# A nanobody against bacterial ribonuclease P protein

The starting design is a 113-residue nanobody: EVQLVESGGGVVQPGGSLRLSCVASRITVSSHVMAWYRQTPGNQRDWLATINSRGNTYYADSVKGRFTVSRDNAKNTVYLQMNSLRPEDTALYYCRDGYYLYWGQGTLVTVSS

Its target is the protein component of bacterial ribonuclease P: MVISSTTGFTLKENIKLKDKKRINYIFNNGSKKIQKVSIVFYVSSQRFRFLISFKRKLFNAVKRNSLKRRIKEFIRLNQYCLKKIDCSILIIRSPSSNGQLLKELGFLLDR

The two are predicted to dock like this:
């Protein structure tokens, strides 16, 4: 795998979940982790892949981009110790603090 | 507030060894994912090693076989044992908790002849 040996900290391109059939499978058959500001829909996989989505009409573009940046930063910093899942991270409420969001994202870590 | 304090840095000759320590407060290292990073001037912090709550370890290719991450739960401390040090290992070394946005202050390692 070239990505982890060449960039160190850059978020790997193949870590993003893009396959529409796989995304539909996750929503239809996956497990859910329901938390205060997020829901993670997920299935077991051989590696970690993700997508980020937002509850409709809750966030403007600035807020969505800010939250995306924070979630991607968490994943980037931890990408070598994430659960082996394909997941959709749905933000359902504005976090009251950075700490609240990051605590919930801790579910993604391979503990 | 969570606090991470790195120590053990210093000046060492190529081929030498150092052990870095990261003492944590207000979190329990044995129940968290803990990691080591390093940074040279003008560059991003590079990931080096991770230890999870089960004790499994992960390493960057650049340090695999030379560096070992471990912990002492009684002292709430994470270690980075660095062997076969090279001049390119010269950097500021940080520990970090994987759950929160907490970094230590860093400890400087200089490898020079």
């Amino acid at each position: 795998m070239v990505i982890s040996s060449t960039t160190g900290f850059t978020l790997k391109e193949n870590i993003k979940l893009k396959d529409k059939k796989r995304i539909n499978y996750i929503f239809n058959n996956g497990s859910k982790k329901i938390q205060k500001v997020s829901i993670v829909f997920y299935v077991s996989s051989q590696r970690f892949r993700f997508l980020i989505s937002f509850k409709r009409k809750l966030f403007n573009a600035v807020k969505r981009n800010s939250l995306k940046r924070r979630i991607k930063e968490f994943i980037r910093l931890n990408q070598y110790c994430l659960k082996k899942i394909d997941c959709s991270i749905l933000i359902i409420r504005s976090p009251s603090s950075n700490g609240q969001l990051l605590k919930e994202l801790g579910f993604l870590l391979d503990r | 507030e969570v606090q991470l304090v790195e120590s053990g840095g210093g000046v060492v000759q190529p081929g030498g060894s150092l052990r870095l320590s990261c003492v944590a407060s207000r979190i329990t290292v044995s129940s968290h994912v803990m990691a080591w990073y390093r940074q040279t001037p003008g560059n991003q912090r590079d990931w080096l090693a991770t230890i999870n709550s089960r004790g499994n370890t992960y390493y960057a290719d650049s340090v695999k076989g030379r560096f070992t991450v471990s912990r002492d739960n009684a002292k709430n401390t994470v270690y980075l044992q660095m062997n076969s040090l090279r001049p390119e290992d010269t950097a500021l070394y940080y520990c970090r908790d994987g759950y929160y946005l907490y970094w230590g202050q860093g400890t400087l390692v200089t490898v020079s002849s």

Every complex described here is a computed model, and every outcome is a prediction from those models rather than a measurement. Numbering runs sequentially along each chain, without an antibody scheme, and residues belong to the binder unless marked as the target's.

The nanobody uses both its framework and its CDR loops. Framework residues Y37, R45, W47 and W103 cover target F9, L77 and Y80. V33, T50 and Y58 gather around target C81, while N52 and R54 hold the target's last residues, D110 and R111. CDR3 meets the helical surface around target L77, N78, L102 and G106. Each design is made from the best so far, the incumbent, and compared with it.

## CDR3 and the target's helices

Q: What is the call on R96K: keep, cut or indifferent?

A: Keep; predicted binding improves, and this becomes the incumbent. At the base of CDR3, lysine preserves arginine's packing and backbone hydrogen bond with target L77. The bond to target N78 disappears, as does N52's packing on target R111. The slimmer side chain may fit more easily, but the contacts do not explain the gain.

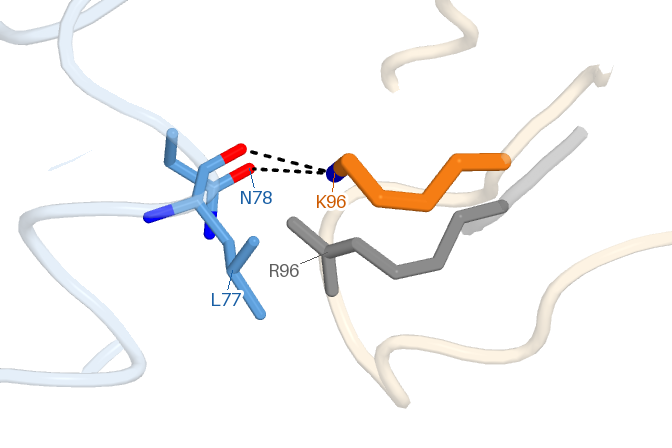
R96K beside target L77 and N78, with the old side chain gray, the new one orange and target residues blue. These views use one predicted model apiece and draw its polar contacts as dashes; the description keeps to bonds found in a majority of the models.

Q: Is G98T+Y99V+Y100F better, worse or a tie?

A: Worse, by prediction. T98 rests against target N78 without glycine's backbone hydrogen bond. V99 only grazes target G106, L109 and R111, which tyrosine engages, and F100 finds no steady partner. The pose shifts, and no single swap can be blamed.

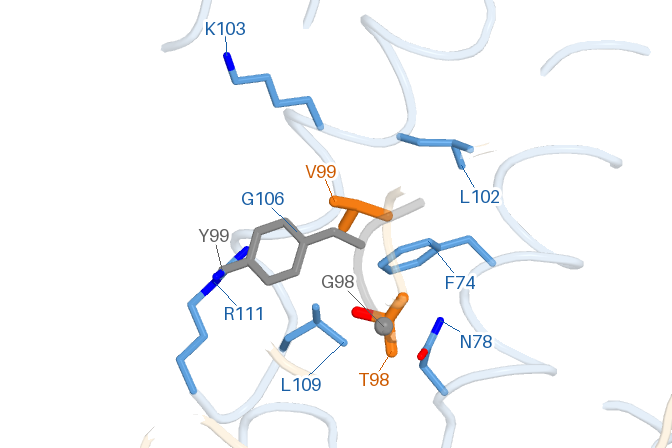
G98T and Y99V among target N78, G106, L109 and R111.

Q: If the incumbent acquires V33L+Y99F+L101F, which way does binding move?

A: Sharply downward, the model predicts. In the incumbent, V33 of CDR1 sits against target C81, L109 and R111, Y99 hydrogen-bonds to target R111, and L101 touches target F74, L77 and L102. The variant cannot be placed reliably, so extra bulk and the missing hydroxyl are only possible causes.

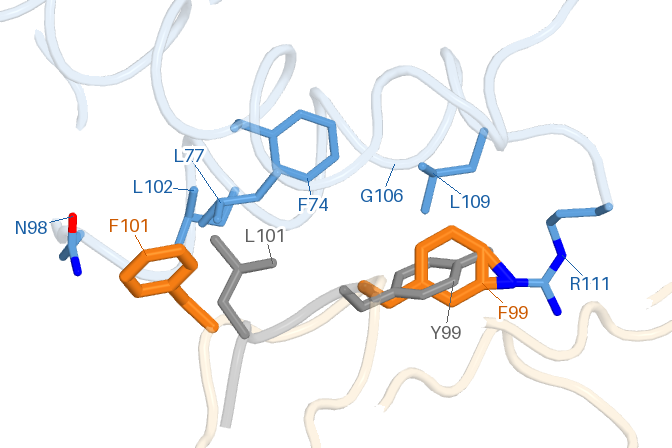
Y99F and L101F near target F74, L77, L102, L109 and R111.

Q: In which direction does G98P push binding?

A: Downward, in the prediction. Proline lies against target N78 and L109, but glycine's backbone bond to target N78 goes. The pose shifts, taking V33 off target C81 and L101 off target F74 and L77. New contacts, including a bond from Y99 to the backbone of target G106, apparently fail to compensate.

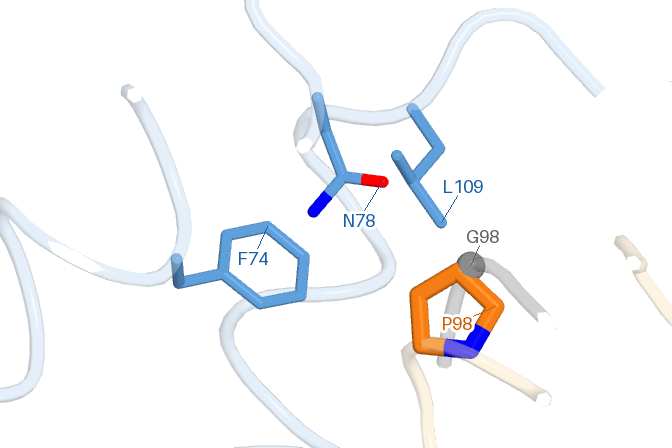
G98P beside target F74, N78 and L109.

Q: Keep, cut or indifferent for Y99T+Y100L?

A: Indifferent; computed binding is about flat, and the incumbent stays. Threonine gives up tyrosine's hold on target G106, L109 and R111, while position 100 still just brushes target L102. In the shifted pose, S31's backbone bonds to target R111, Y37 meets target L77 and D46 meets target F9, perhaps offsetting the losses.

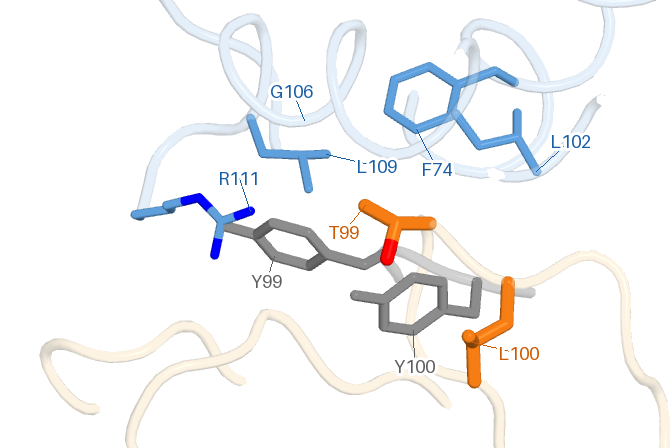
Y99T+Y100L near target L102, G106, L109 and R111.

## Around target N78 and C81

Q: Which tag fits Y58H: better, worse or tie?

A: Worse, as modelled. This CDR2 tyrosine lies on target C81 and hydrogen-bonds to target D110. Histidine holds neither, probably because it is too short to span them.

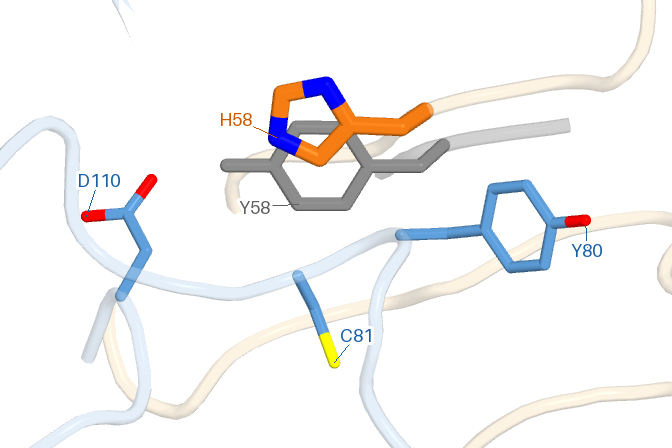
Y58H beside target Y80, C81 and D110.

Q: Suppose the incumbent takes on G98N. Where does binding go?

A: Far down, by prediction. Glycine bonds to target N78 through its backbone, whereas the asparagine variant has no dependable pose. A side chain here may crowd the target or disfavor the loop's shape.

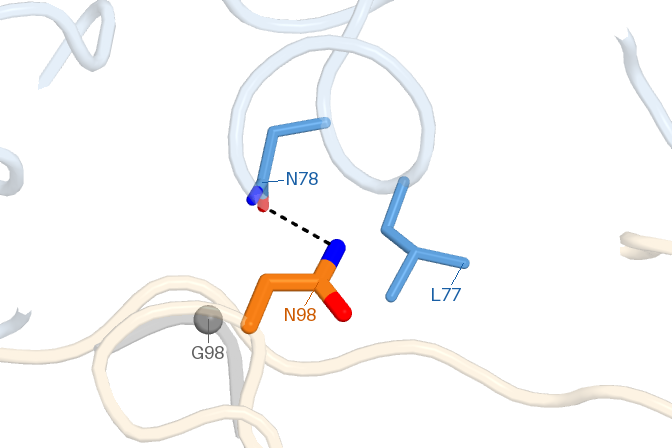
G98N beside target L77 and N78.

Q: Which way does V33F push binding?

A: Steeply downward, in the model. Valine fits among target C81, L109 and R111. With phenylalanine no trustworthy placement emerges, suggesting too little room for an aromatic ring.

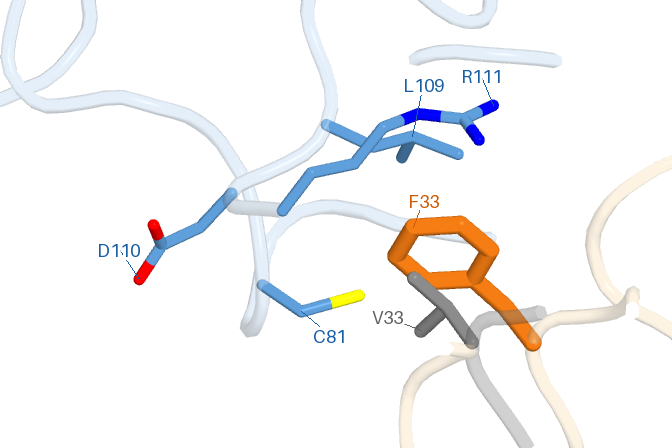
V33F among target C81, L109, D110 and R111.

Q: What is the call on G98Y: keep, cut or indifferent?

A: Cut; predicted binding is far worse. A large ring replaces glycine where the backbone approaches target N78. Crowding is plausible, though the pose is too uncertain to show it.

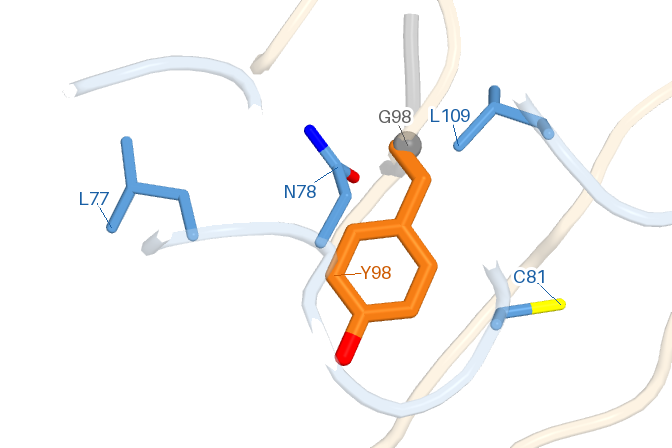
G98Y near target L77, N78, C81 and L109.

Q: Is G98P+Y99T better, worse or a tie?

A: Far better, by prediction, and both swaps join R96K in the incumbent. P98 trades the backbone bond for packing against target N78 and L109, and T99 touches the target only lightly. V33 leaves target C81 and L101 leaves target F74 and L77, but the shifted framework gains: Y37 lies on target L77 and hydrogen-bonds to target N78, and Q44 reaches target R76.

G98P alone is worse and Y99T ties when paired with Y100L, so the benefit seems to need the combination. Removing the large tyrosine may let a proline-stiffened loop settle differently.

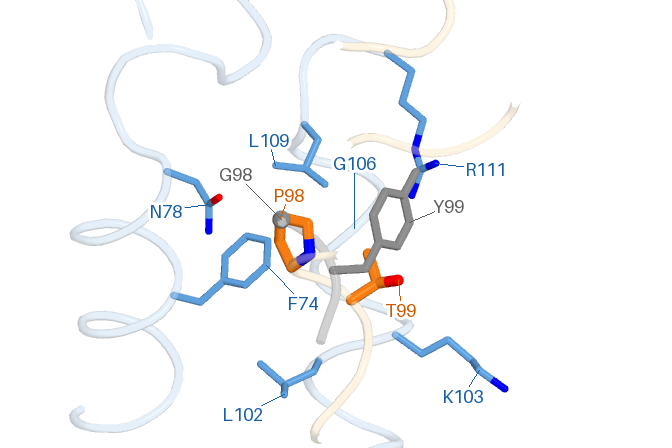
G98P+Y99T among target N78, L102, K103, G106, L109 and R111.

## The target's tail and the helix around its L102

Q: If the incumbent acquires S31D+N52E+S53Q, which way does binding move?

A: Far downward, the model predicts. In the incumbent, S31 grazes target R111, while N52 and S53 bond to the backbone of target D110 and R111, respectively. The variant has no reliable pose. Longer side chains may spoil those close bonds, or the added acids may repel target D110.

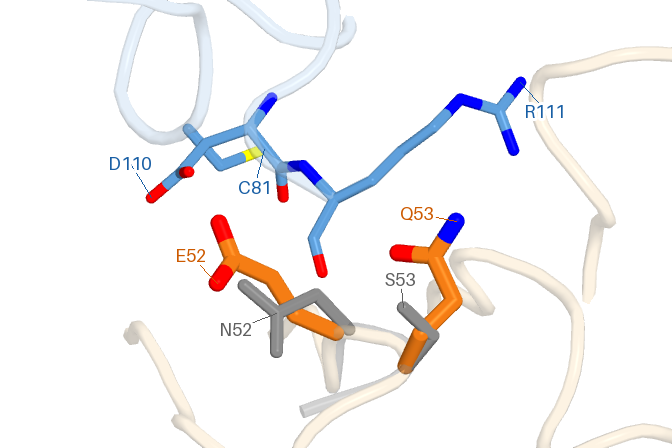
N52E and S53Q, laid onto the earlier design's pose, near target C81, D110 and R111.

Q: In which direction does Y100L push binding?

A: Nowhere much; predicted binding stays put, and so does the incumbent. Tyrosine and leucine both merely skim target L102, so there seems little to lose or gain.

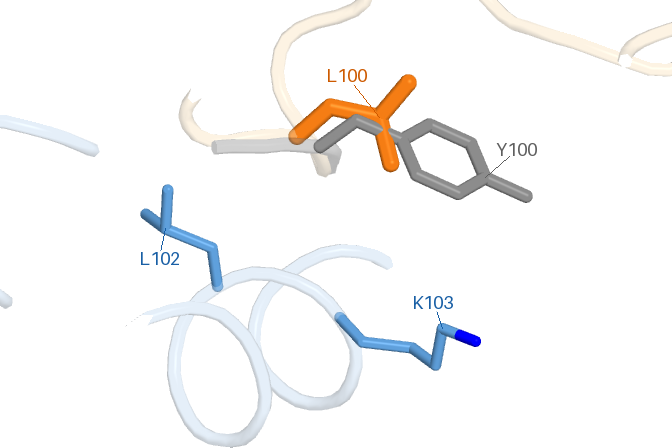
Y100L beside target L102 and K103.

Q: Keep, cut or indifferent for S31E+Y58I?

A: Cut; modelled binding worsens. Position 31 remains at the edge of target R111. Isoleucine leans on target Y80 but forfeits tyrosine's contacts with target C81 and D110. That loss is the likelier cause, given Y58H, although the swaps are not separated.

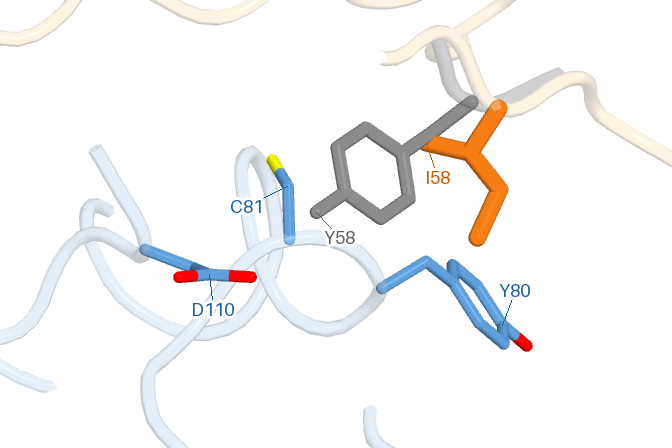
Y58I beside target Y80, C81 and D110.

Q: Which tag fits Y58N: better, worse or tie?

A: Far worse, as computed. Asparagine only brushes target Y80 and leaves target C81 and D110. Polarity alone apparently cannot replace a ring that supplies packing and holds a hydroxyl at the needed distance.

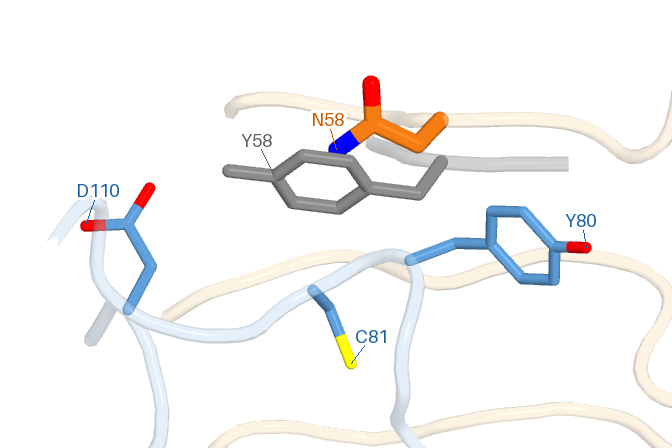
Y58N beside target Y80, C81 and D110.

Q: Suppose the incumbent takes on Y100P+L101G. Where does binding go?

A: Sharply down, by prediction. Glycine removes the side chain that rests on target N98 and L102, and Q44 loses target R76. Proline, like tyrosine, hardly reaches target L102. Lost packing and an altered CDR3 backbone could both contribute.

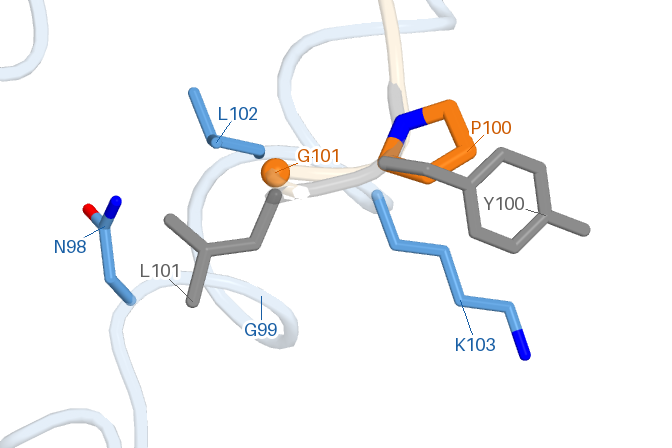
Y100P+L101G near target N98, G99, L102 and K103.

Q: Which way does H32S+S53D+L101V push binding?

A: Upward, in the model, and all three swaps enter the incumbent. D53 replaces serine's bond to the backbone of target R111 with packing and a salt bridge, pairing an acid with that positive side chain. S32 grazes the same arginine, where histidine has no steady contact, and V101 retains leucine's contacts with target N98 and L102. Elsewhere, Y100 gains packing on target K103, while R54 loses its salt bridge to target D110. The new charge pair is an appealing explanation, but no design isolates it.

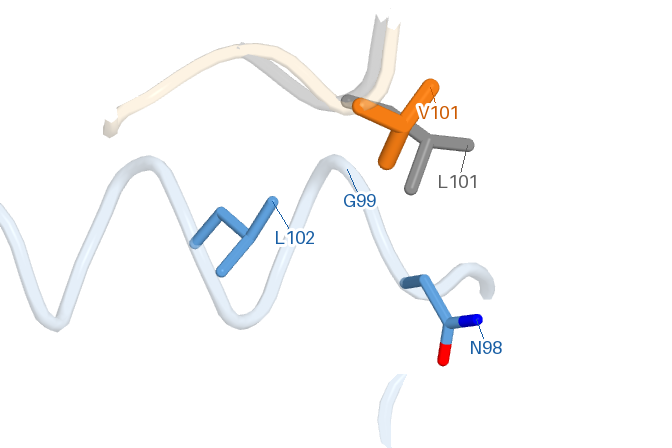
L101V beside target N98, G99 and L102.

Q: What is the call on S32R+V33A+Y100F: keep, cut or indifferent?

A: Cut; predicted binding worsens. R32 finds no stable partner, and alanine gives up valine's packing against target L109 and R111. F100 loses tyrosine's hydrogen bond and packing with target K103. Bonds from S31 to target R111 and from Y37 to target L77 also vanish, so the cause may be shared.

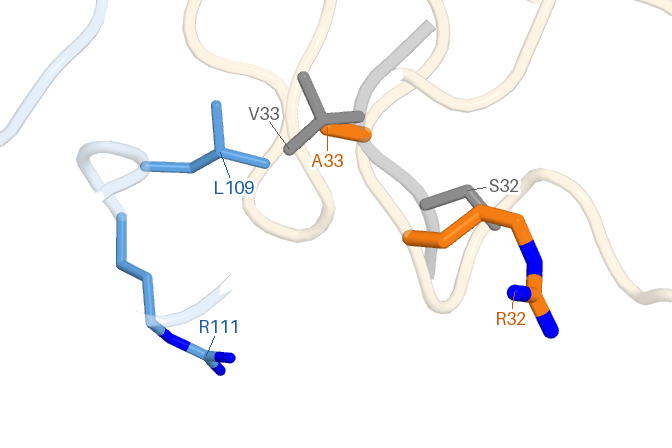
S32R and V33A near target L109 and R111.

Q: On the present incumbent, is Y100L better, worse or a tie?

A: A predicted tie, so tyrosine stays. Leucine only skims target L102 and loses the hydrogen bond and packing with target K103, which T99 also leaves. Those contacts therefore appear to add little.

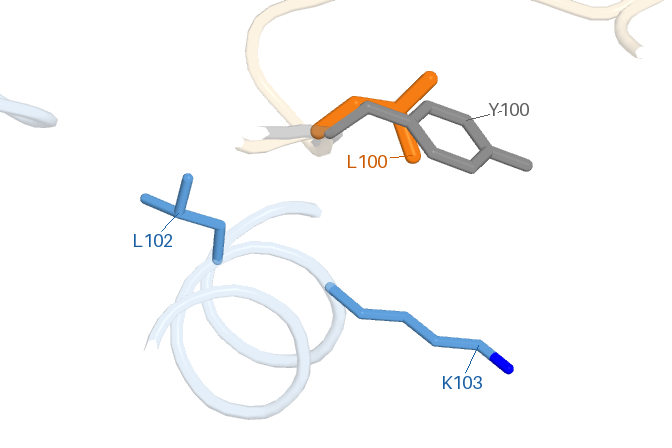
Y100L near target L102 and K103.

Q: If the incumbent acquires V33Y+P98W+T99E, which way does binding move?

A: Far downward, by prediction. The incumbent sets V33 against target L109 and R111, P98 against target N78 and T99 against target K103. The variant has no credible placement. Its aromatic swaps echo V33F and G98Y and suggest crowding, though glutamate may contribute.

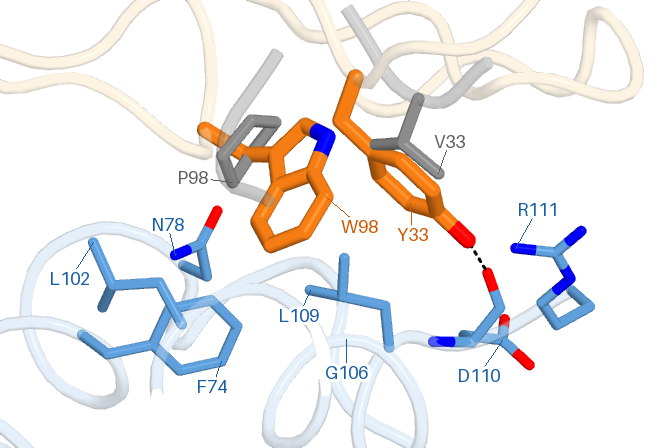
V33Y and P98W among target F74, N78, L109 and R111.

## The whole interface

The best design carries H32S+S53D+R96K+G98P+Y99T+L101V. It is predicted to bind far better than the start, with a confidently modelled interface.

Its sequence is: EVQLVESGGGVVQPGGSLRLSCVASRITVSSSVMAWYRQTPGNQRDWLATINDRGNTYYADSVKGRFTVSRDNAKNTVYLQMNSLRPEDTALYYCKDPTYVYWGQGTLVTVSS

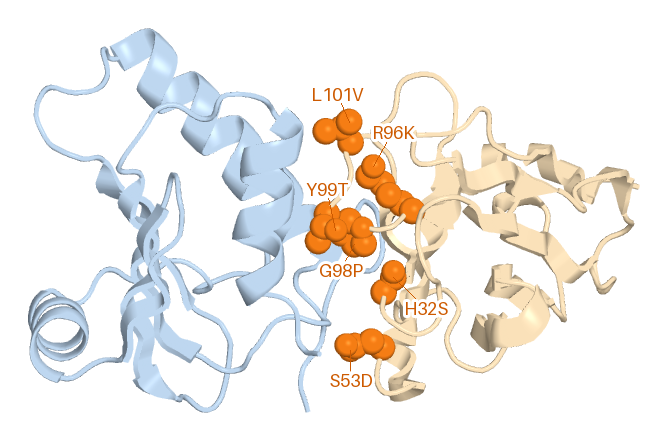
The final complex, with the target pale blue, the binder pale orange and side chains that differ from the start as orange spheres.

Around target C81 and the tail from L109 to R111, the predictions favor tyrosine at binder position 58, for its ring and hydroxyl, and a compact hydrophobic valine at 33. Short polar N52 and acidic D53 suit the tail, although the evidence for both comes from combined swaps. In the framework, Y37 holds target L77 and N78, and W47 covers target F9 and Y80; neither is varied.

In CDR3, the predictions favor lysine at 96, proline at 98 together with threonine at 99, and an aliphatic side chain at 101 against target N98 and L102. Position 100 accepts tyrosine or leucine. They disfavor aromatic bulk at 33 or 98, asparagine at 98, proline at 98 beside tyrosine at 99, shorter replacements for Y58, and the proline–glycine pair at 100 and 101.